# Designing a minibinder for a Permianibacter transcriptional repressor

The target is the glycine cleavage system transcriptional repressor from Permianibacter, or possibly one domain of it. Its site is a surface of β-strands bordered by loops and a helix.

Target sequence: MSSLLVCSALGPHSPEVVPEFARLATECQCTIIDMRVSVLGRDIVLGILLTGHWNALAKFEMQSATLANRLELVFNTRRTQATQLPDASLPYSVQIFSSDNVNLISDVTSFFVQQGVAIQELFANTYQAHQTGGTVSVLNLAIAIPASTHLNALRDQFQMLCDECNLDGIMEPIKS

Starting binder, 66 residues: GDRRERRRKRRSRRKIERLIEIIKQLIDAIKDGDRNKSDRRRLEKILPKLARRLLEKIRDFRDRKG

Here is the predicted structure of the unmutated complex.
């Protein structure tokens, strides 16, 4: 019987982190279903979703703790279950632009949560415009809109949020 | 009547001007950003969408006059 294990790691970036964890998963007879890796500043952040027999996942948990200590990583594991998006949801892309963004992430994410819209992915970046002057913040969201949602009403309320917060937003369906 | 329409037109013009400025700032950031190719690639995907949105706003602004 296959189980799911999610792991996270945080610590100093080094090029061997990813290949060491991938090799360990193979050696423990686990399969990596999903892996997310980001370098943030001088540190590496990663998440790994693994499947395997219970014994294989237990072996990975024990040996990955040792590996994490050698690599100076804060490491955590948790048993989990598969997430299914409801068949009645529609994937949308949202891109939001702001020159002044004190509350950009909180305002936009709170809006979608209050509307019952699931946020699947979020990327936020600030870009310097050295010649033109100033900064631009860009927020990219992948959202899942329940099919029962009155889409025109959601779009109208999203536009109202953008007007009140001086944001420019684009909301488009994600083409399969 | 007439004053409400002029206010809506000025608001719409200001939104167009803001979007133009954002596009200029992003193009500037792309030219300066050799350090992070992932950010550059991300921005290059965004600019066509912004250009389409700008054209839509301009068309709506012109068509609204009648």
């Amino acid at each position: 019987m296959s189980s799911l294990l999610v792991c996270s790691a945080l610590g100093p970036h080094s090029p061997e982190v990813v290949p060491e964890f991938a090799r360990l998963a193979t050696e423990c007879q686990c399969t990596i279903i999903d892996m997310r890796v980001s370098v943030l500043g001088r540190d590496i952040v990663l998440g790994i979703l693994l499947t395997g027999h219970w014994n294989a996942l237990a072996k990975f948990e024990m040996q990955s703790a040792t590996l994490a200590n050698r690599l100076e990583l804060v490491f955590n594991t948790r048993r989990t279950q598969a997430t299914q998006l409801p068949d009645a949801s529609l994937p949308y892309s949202v891109q939001i632009f702001s020159s002044d963004n004190v509350n950009l992430i909180s305002d936009v994410t709170s809006f979608f949560v209050q509307q019952g819209v699931a946020i699947q992915e979020l990327f936020a970046n600030t870009y310097q415009a050295h010649q033109t002057g100033g900064t631009v913040s860009v927020l990219n969201l992948a959202i899942a809109i329940p099919a029962s949602t009155h889409l025109n009403a959601l779009r109208d309320q999203f536009q109202m949020l953008c007007d009140e917060c001086n944001l420019d937003g684009i909301m488009e369906p994600i083409k399969s | 009547g007439d004053r409400r329409e002029r206010r809506r037109k000025r608001r719409s013009r200001r939104k167009i001007e803001r979007l133009i400025e954002i596009i200029k700032q992003l193009i500037d950031a792309i030219k300066d950003g050799d350090r992070n190719k992932s950010d550059r690639r991300r921005l290059e995907k965004i600019l066509p969408k912004l250009a389409r949105r700008l054209l839509e706003k301009i068309r709506d602004f012109r068509d609204r006059k009648g």

All structures and binding changes here are computed predictions, not experimental observations. Residues numbered above 90 are the target's, and all others named are the binder's. Each mutant is made from the incumbent, the best design so far.

## D28→E + K49→R

D28, in helix 1, hydrogen-bonds to the target's Q131 and T132. K49, in helix 2, grazes Q95, I170 and E172. Does this mutant improve binding?

Prediction: No; binding is about the same, and the starting design stays. Both substitutions conserve charge, but the mutant's placement is too uncertain to interpret.

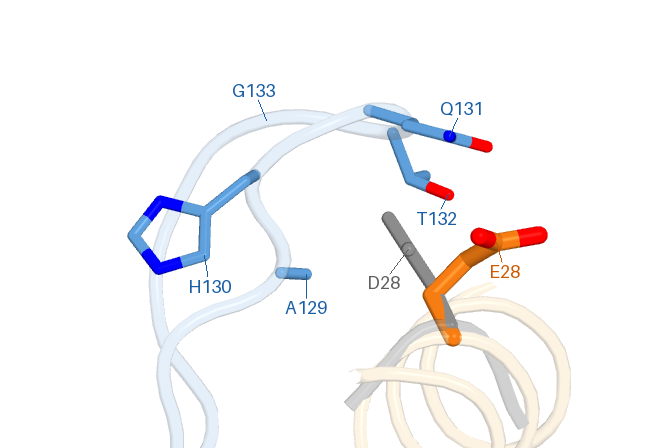
D28→E overlaid on the earlier pose near target residues A129 to G133, with the old side chain gray, the new orange and the target blue. These views use one predicted model apiece and draw its polar contacts as dashes; only those that persist from model to model count as bonds in the text.

## Q25→F + D32→S + K49→L

Q25, in helix 1, hydrogen-bonds to S99 and the G133 backbone. Loop residue D32 rests against H130, while K49 makes little contact. Is this mutant a stronger or weaker binder than the incumbent?

Prediction: Weaker, so it is dropped. No reliable pose emerges. Phenylalanine cannot make glutamine's side-chain hydrogen bonds, although any of the substitutions could be responsible.

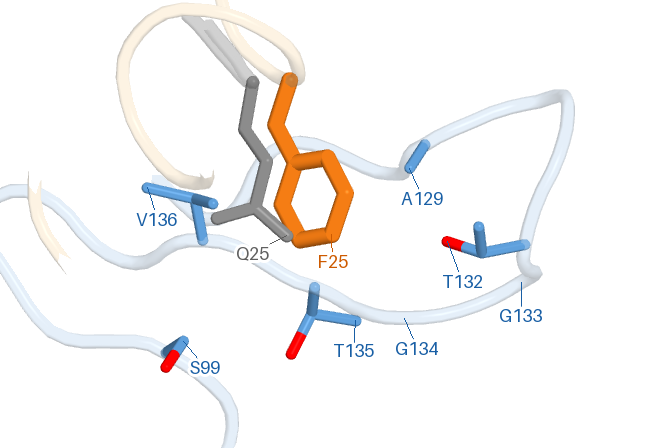
Q25→F beside target residues S99, T132, G133 and V136.

## E21→Q + D32→L + L43→M

E21, in helix 1, grazes T132; D32 meets H130; and L43, in helix 2, lies against Y127. Do these substitutions weaken or strengthen binding?

Prediction: Neither; it is steady, and the incumbent stays. L32 and M43 keep the same partners and Q21 remains peripheral, suggesting some tolerance at these positions.

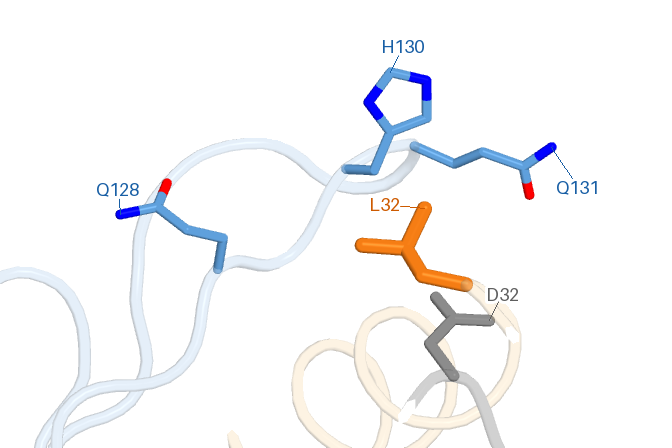
D32→L beside target residues Q128, H130 and Q131.

## K49→F + R53→T

K49 sits at the interface's edge. One helical turn along, R53 contacts I170 and hydrogen-bonds to the G169 backbone. Does this mutant gain or lose affinity?

Prediction: It loses affinity and is dropped. Threonine probably lacks arginine's reach, but without a dependable pose the cause stays open.

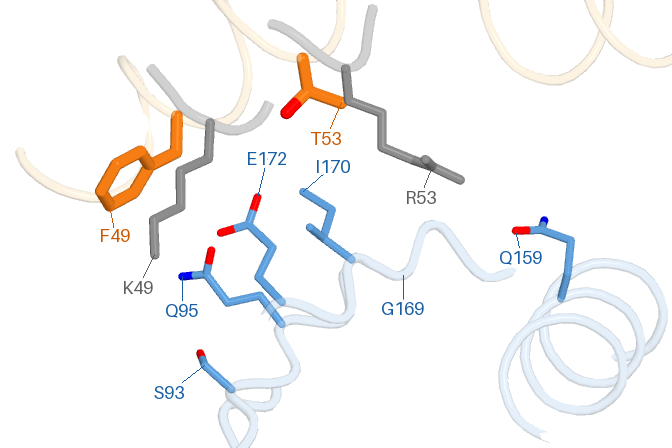
K49→F + R53→T near target residues Q95, G169, I170 and E172.

## I46→Y

I46, in helix 2, rests on F97 in the target's strands. Is binding lower or higher with tyrosine here?

Prediction: Much higher, and this mutant becomes the incumbent. Y46 keeps F97, extends to Q95 and V138, and hydrogen-bonds to N140. This lone substitution earns the credit, probably because its ring covers more of the strand surface while its hydroxyl suits the polar neighbors.

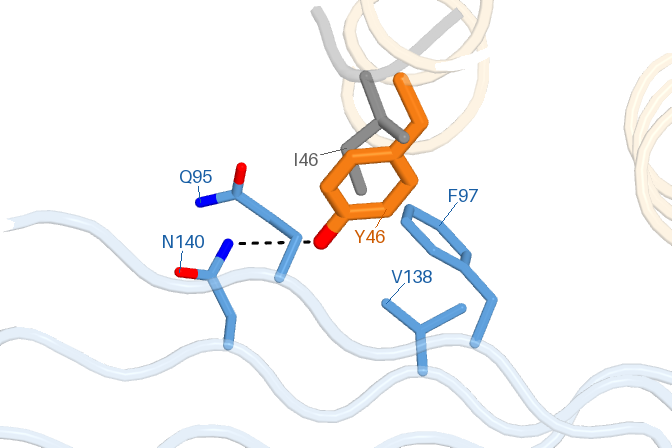
I46→Y among target residues Q95, F97, V138 and N140.

## K24→D + K49→Y + K57→S

K49 now hydrogen-bonds to Q95 and forms a salt bridge with E172. K24, in helix 1, brushes T132, and K57, in helix 2, brushes Q159 and D168. Is this mutant an improvement?

Prediction: No, a regression, and the incumbent stays. Y49 lies against F97 and I170 but gives up lysine's polar bonds, D24 remains peripheral, and S57 has no lasting contact. Removing three lysines may reduce attraction to this acidic site.

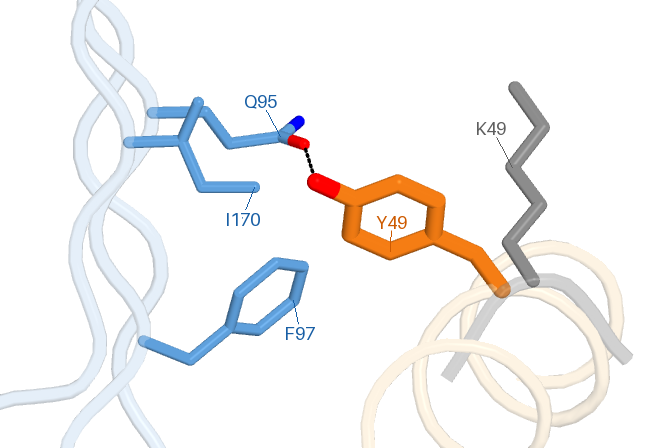
K49→Y near target residues Q95, F97 and I170, with the old binder overlaid on the new pose.

## Q25→N + Y46→N + L50→M

Q25 hydrogen-bonds to S99 and the backbones of G133 and T135. Y46 covers Q95, F97 and V138, and its helix 2 neighbor L50 also touches F97. Is this mutant stronger or weaker than the incumbent?

Prediction: Far weaker, so it is dropped. N25 bonds to T132 and the T135 backbone, and M50 keeps F97. N46 reaches Q95 and F97 but not V138 or N140. Losing the aromatic ring is the likeliest cause, though it is not isolated here.

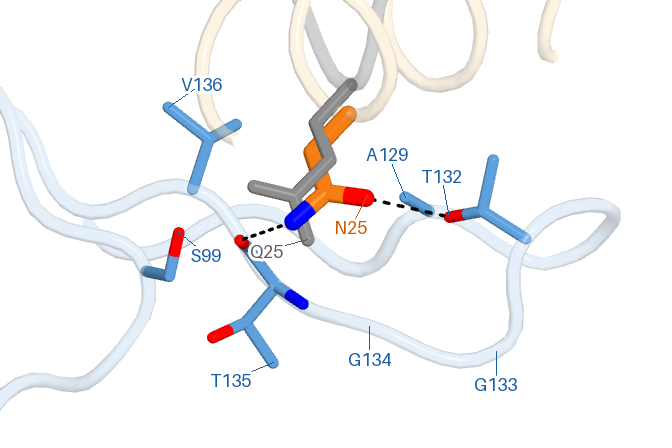
Q25→N near target residues S99, A129, T132 and T135.

## R18→T + L19→V + Q25→N

Along helix 1, R18 hydrogen-bonds to N166, L19 touches D168, and Q25 reaches S99 and the target loop around T132. Does shortening all three weaken or strengthen binding?

Prediction: It strengthens binding, and all three carry forward. T18 fits against N166 and L167, V19 keeps D168, and N25 bonds to T132 and the T135 backbone. R53 and K57 gain salt bridges to D168, so smaller side chains may let the helices settle more favorably. No single substitution can be credited.

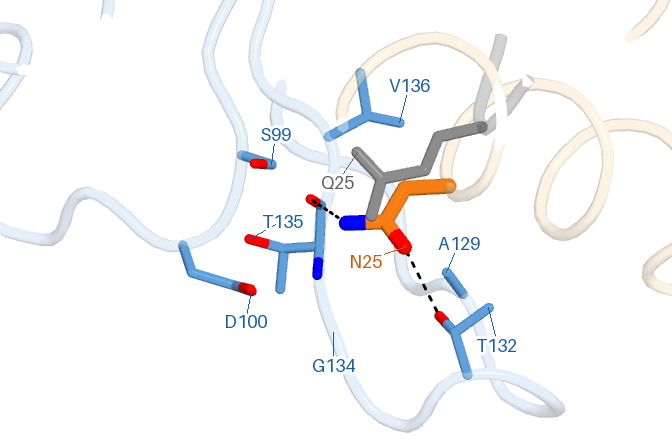
Q25→N with target residues S99, D100, T132 and T135.

## D28→R + K49→I

D28 hydrogen-bonds to the target's backbone from H130 to T132. K49 bonds to Q95 and leans on F97. Does this mutant gain or lose affinity?

Prediction: It gains affinity and becomes the incumbent. R28 simply rests against T132, and I49 against F97. Isoleucine may suit that ring, and arginine offsets the positive charge removed with lysine. With hydrogen bonds lost, however, the contacts do not readily explain the gain.

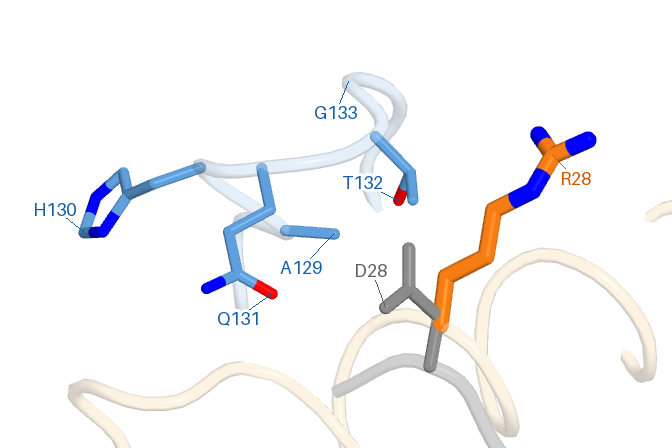
D28→R beside target residues A129 to G133.

## K15→R + R35→T + L50→M

K15, in helix 1, now only skims Q159 and D163. Loop residue R35 touches Y127 and bonds to the Q128 backbone, while L50 sits on F97. Is binding lower or higher after these substitutions?

Prediction: Higher, and all three carry forward. R15 contacts Q159 and forms a salt bridge with D163, M50 spans F97 and D168, and T35 largely withdraws. Added reach at 15 and 50 may outweigh the lost loop contacts, though their contributions cannot be separated.

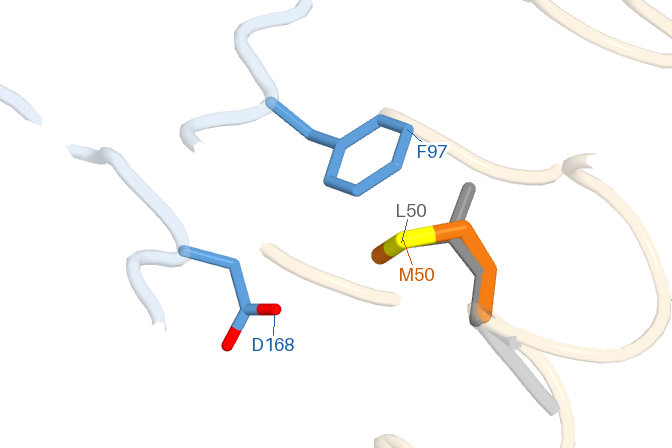
L50→M beside target residues F97 and D168.

## D39→M + R42→Y + M50→K

In helix 2, D39 lies against Y127, R42 grazes N125 and Y127, and M50 meets F97 and D168. Does this mutant improve binding?

Prediction: No, a large regression, and the incumbent stays. The mutant cannot be placed reliably. Burying lysine's charge against F97 could be costly, as could losing R42.

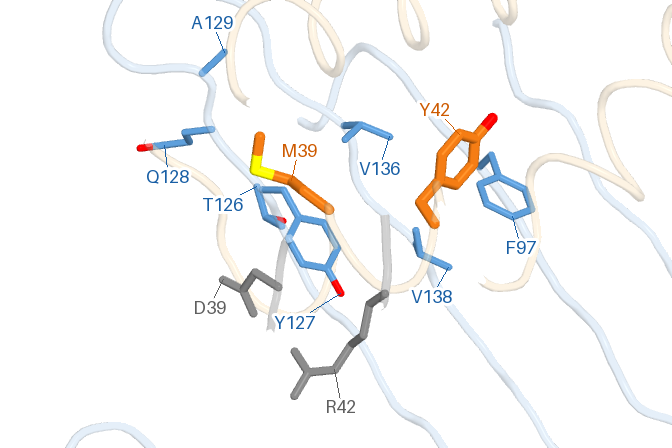
D39→M + R42→Y overlaid on the earlier pose near target residues F97, Y127 and V138.

## R53→I

R53 forms a salt bridge with D168, hydrogen-bonds to the G169 backbone and touches I170. Is the isoleucine mutant a stronger or weaker binder?

Prediction: Far weaker, so R53 stays. I53 keeps only the contact with I170. Hydrophobic contact alone apparently cannot replace arginine's charge and hydrogen bonding at this strand.

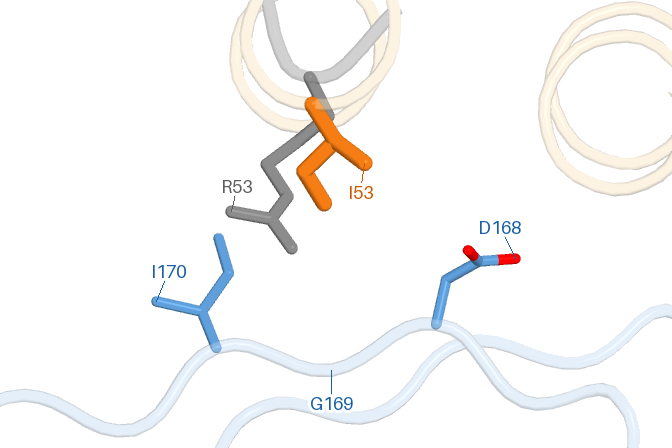
R53→I beside target residues D168, G169 and I170.

## R15→E + L43→I + R53→S

R15 pairs with D163, L43 touches Y127, and R53 pairs with D168. Do these substitutions weaken or strengthen binding?

Prediction: They weaken it greatly and are dropped. There is no trustworthy pose, but glutamate could repel D163, and serine cannot form the salt bridge to D168.

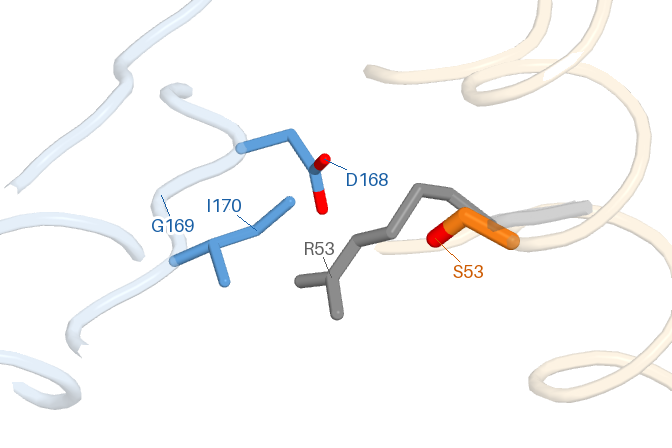
R53→S overlaid on the earlier pose near target residues D168, G169 and I170.

## G33→L

G33, in the binder's loop, scarcely reaches Q131. Does the leucine mutant gain or lose affinity?

Prediction: Neither; affinity is roughly conserved, and G33 stays. L33 contacts Q131 and adds a backbone hydrogen bond, while D32 loses its packing there. One contact may simply replace another.

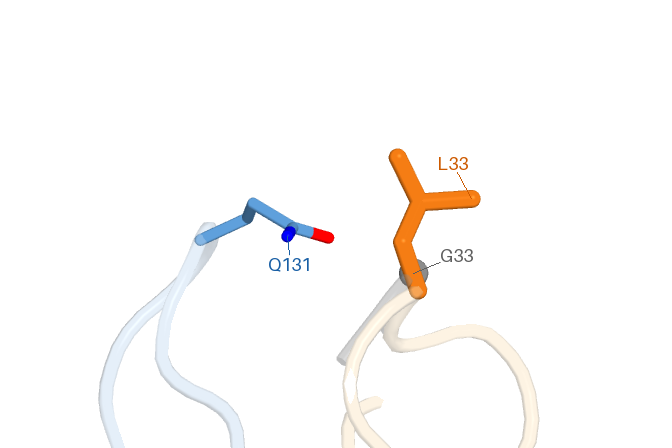
G33→L beside target residue Q131.

## R42→D

R42 makes only glancing contact with N125 and Y127. Is binding lower or higher after reversing its charge?

Prediction: Much lower, so R42 stays. D42 touches and hydrogen-bonds to Y127, so its own contacts do not explain the loss. Negative charge may be unfavorable against this acidic target, and R53 also loses its bond to G169.

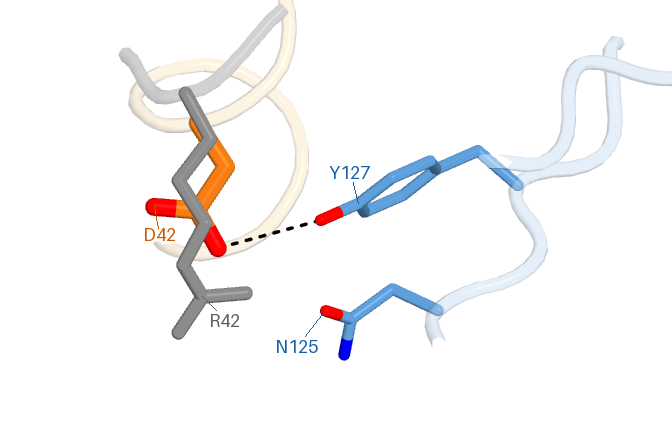
R42→D beside target residues N125 and Y127.

## R15→Q + R42→L + L43→K

R15 meets Q159 and pairs with D163. R42 brushes Y127, and L43 rests against that ring. Is this mutant an improvement?

Prediction: No, a large regression, and it is dropped. Q15 hydrogen-bonds to D163 without pairing charges, L42 touches Y127, and K43 finds no steady partner. The lost salt bridge, R42's missing charge and altered packing around Y127 may all contribute.

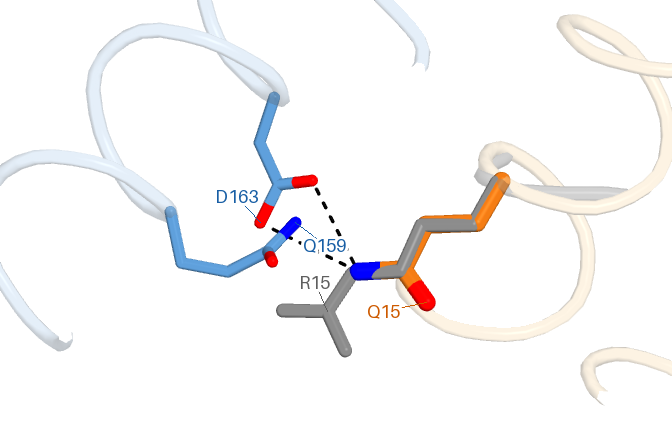
R15→Q beside target residues Q159 and D163.

## What this target wants from a binder

The best design carries K15→R + R18→T + L19→V + Q25→N + D28→R + R35→T + I46→Y + K49→I + L50→M and is predicted to bind far better than the start.

Final sequence: GDRRERRRKRRSRRRIETVIEIIKNLIRAIKDGDTNKSDRRRLEKYLPIMARRLLEKIRDFRDRKG

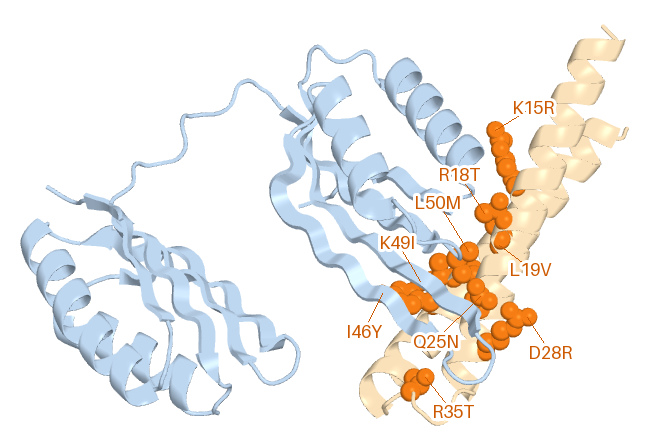
The final complex, with the target pale blue, the binder pale orange and side chains that differ from the start as orange spheres.

The predictions most clearly favor tyrosine at binder position 46, covering the target's F97 and V138, and arginine at 53, engaging D168 and the G169 backbone. They also strongly prefer arginine to aspartate at 42, despite arginine's sparse contacts. Each preference is isolated by a single substitution.

Grouped substitutions give more tentative support to arginine at 15 facing D163, compact side chains at 18, 19 and 25, and arginine at 28. The favored design also places nonpolar side chains against the target's aromatic rings: L43 on Y127, and I22, I49 and M50 around F97.

The predictions argue against a small polar residue at 46, a shorter uncharged one at 53, and negative charge at 42. Less certainly, they disfavor an acid at 15 and lysine at 43 or 50. Leucine at loop position 32 or 33 brings no evident predicted benefit.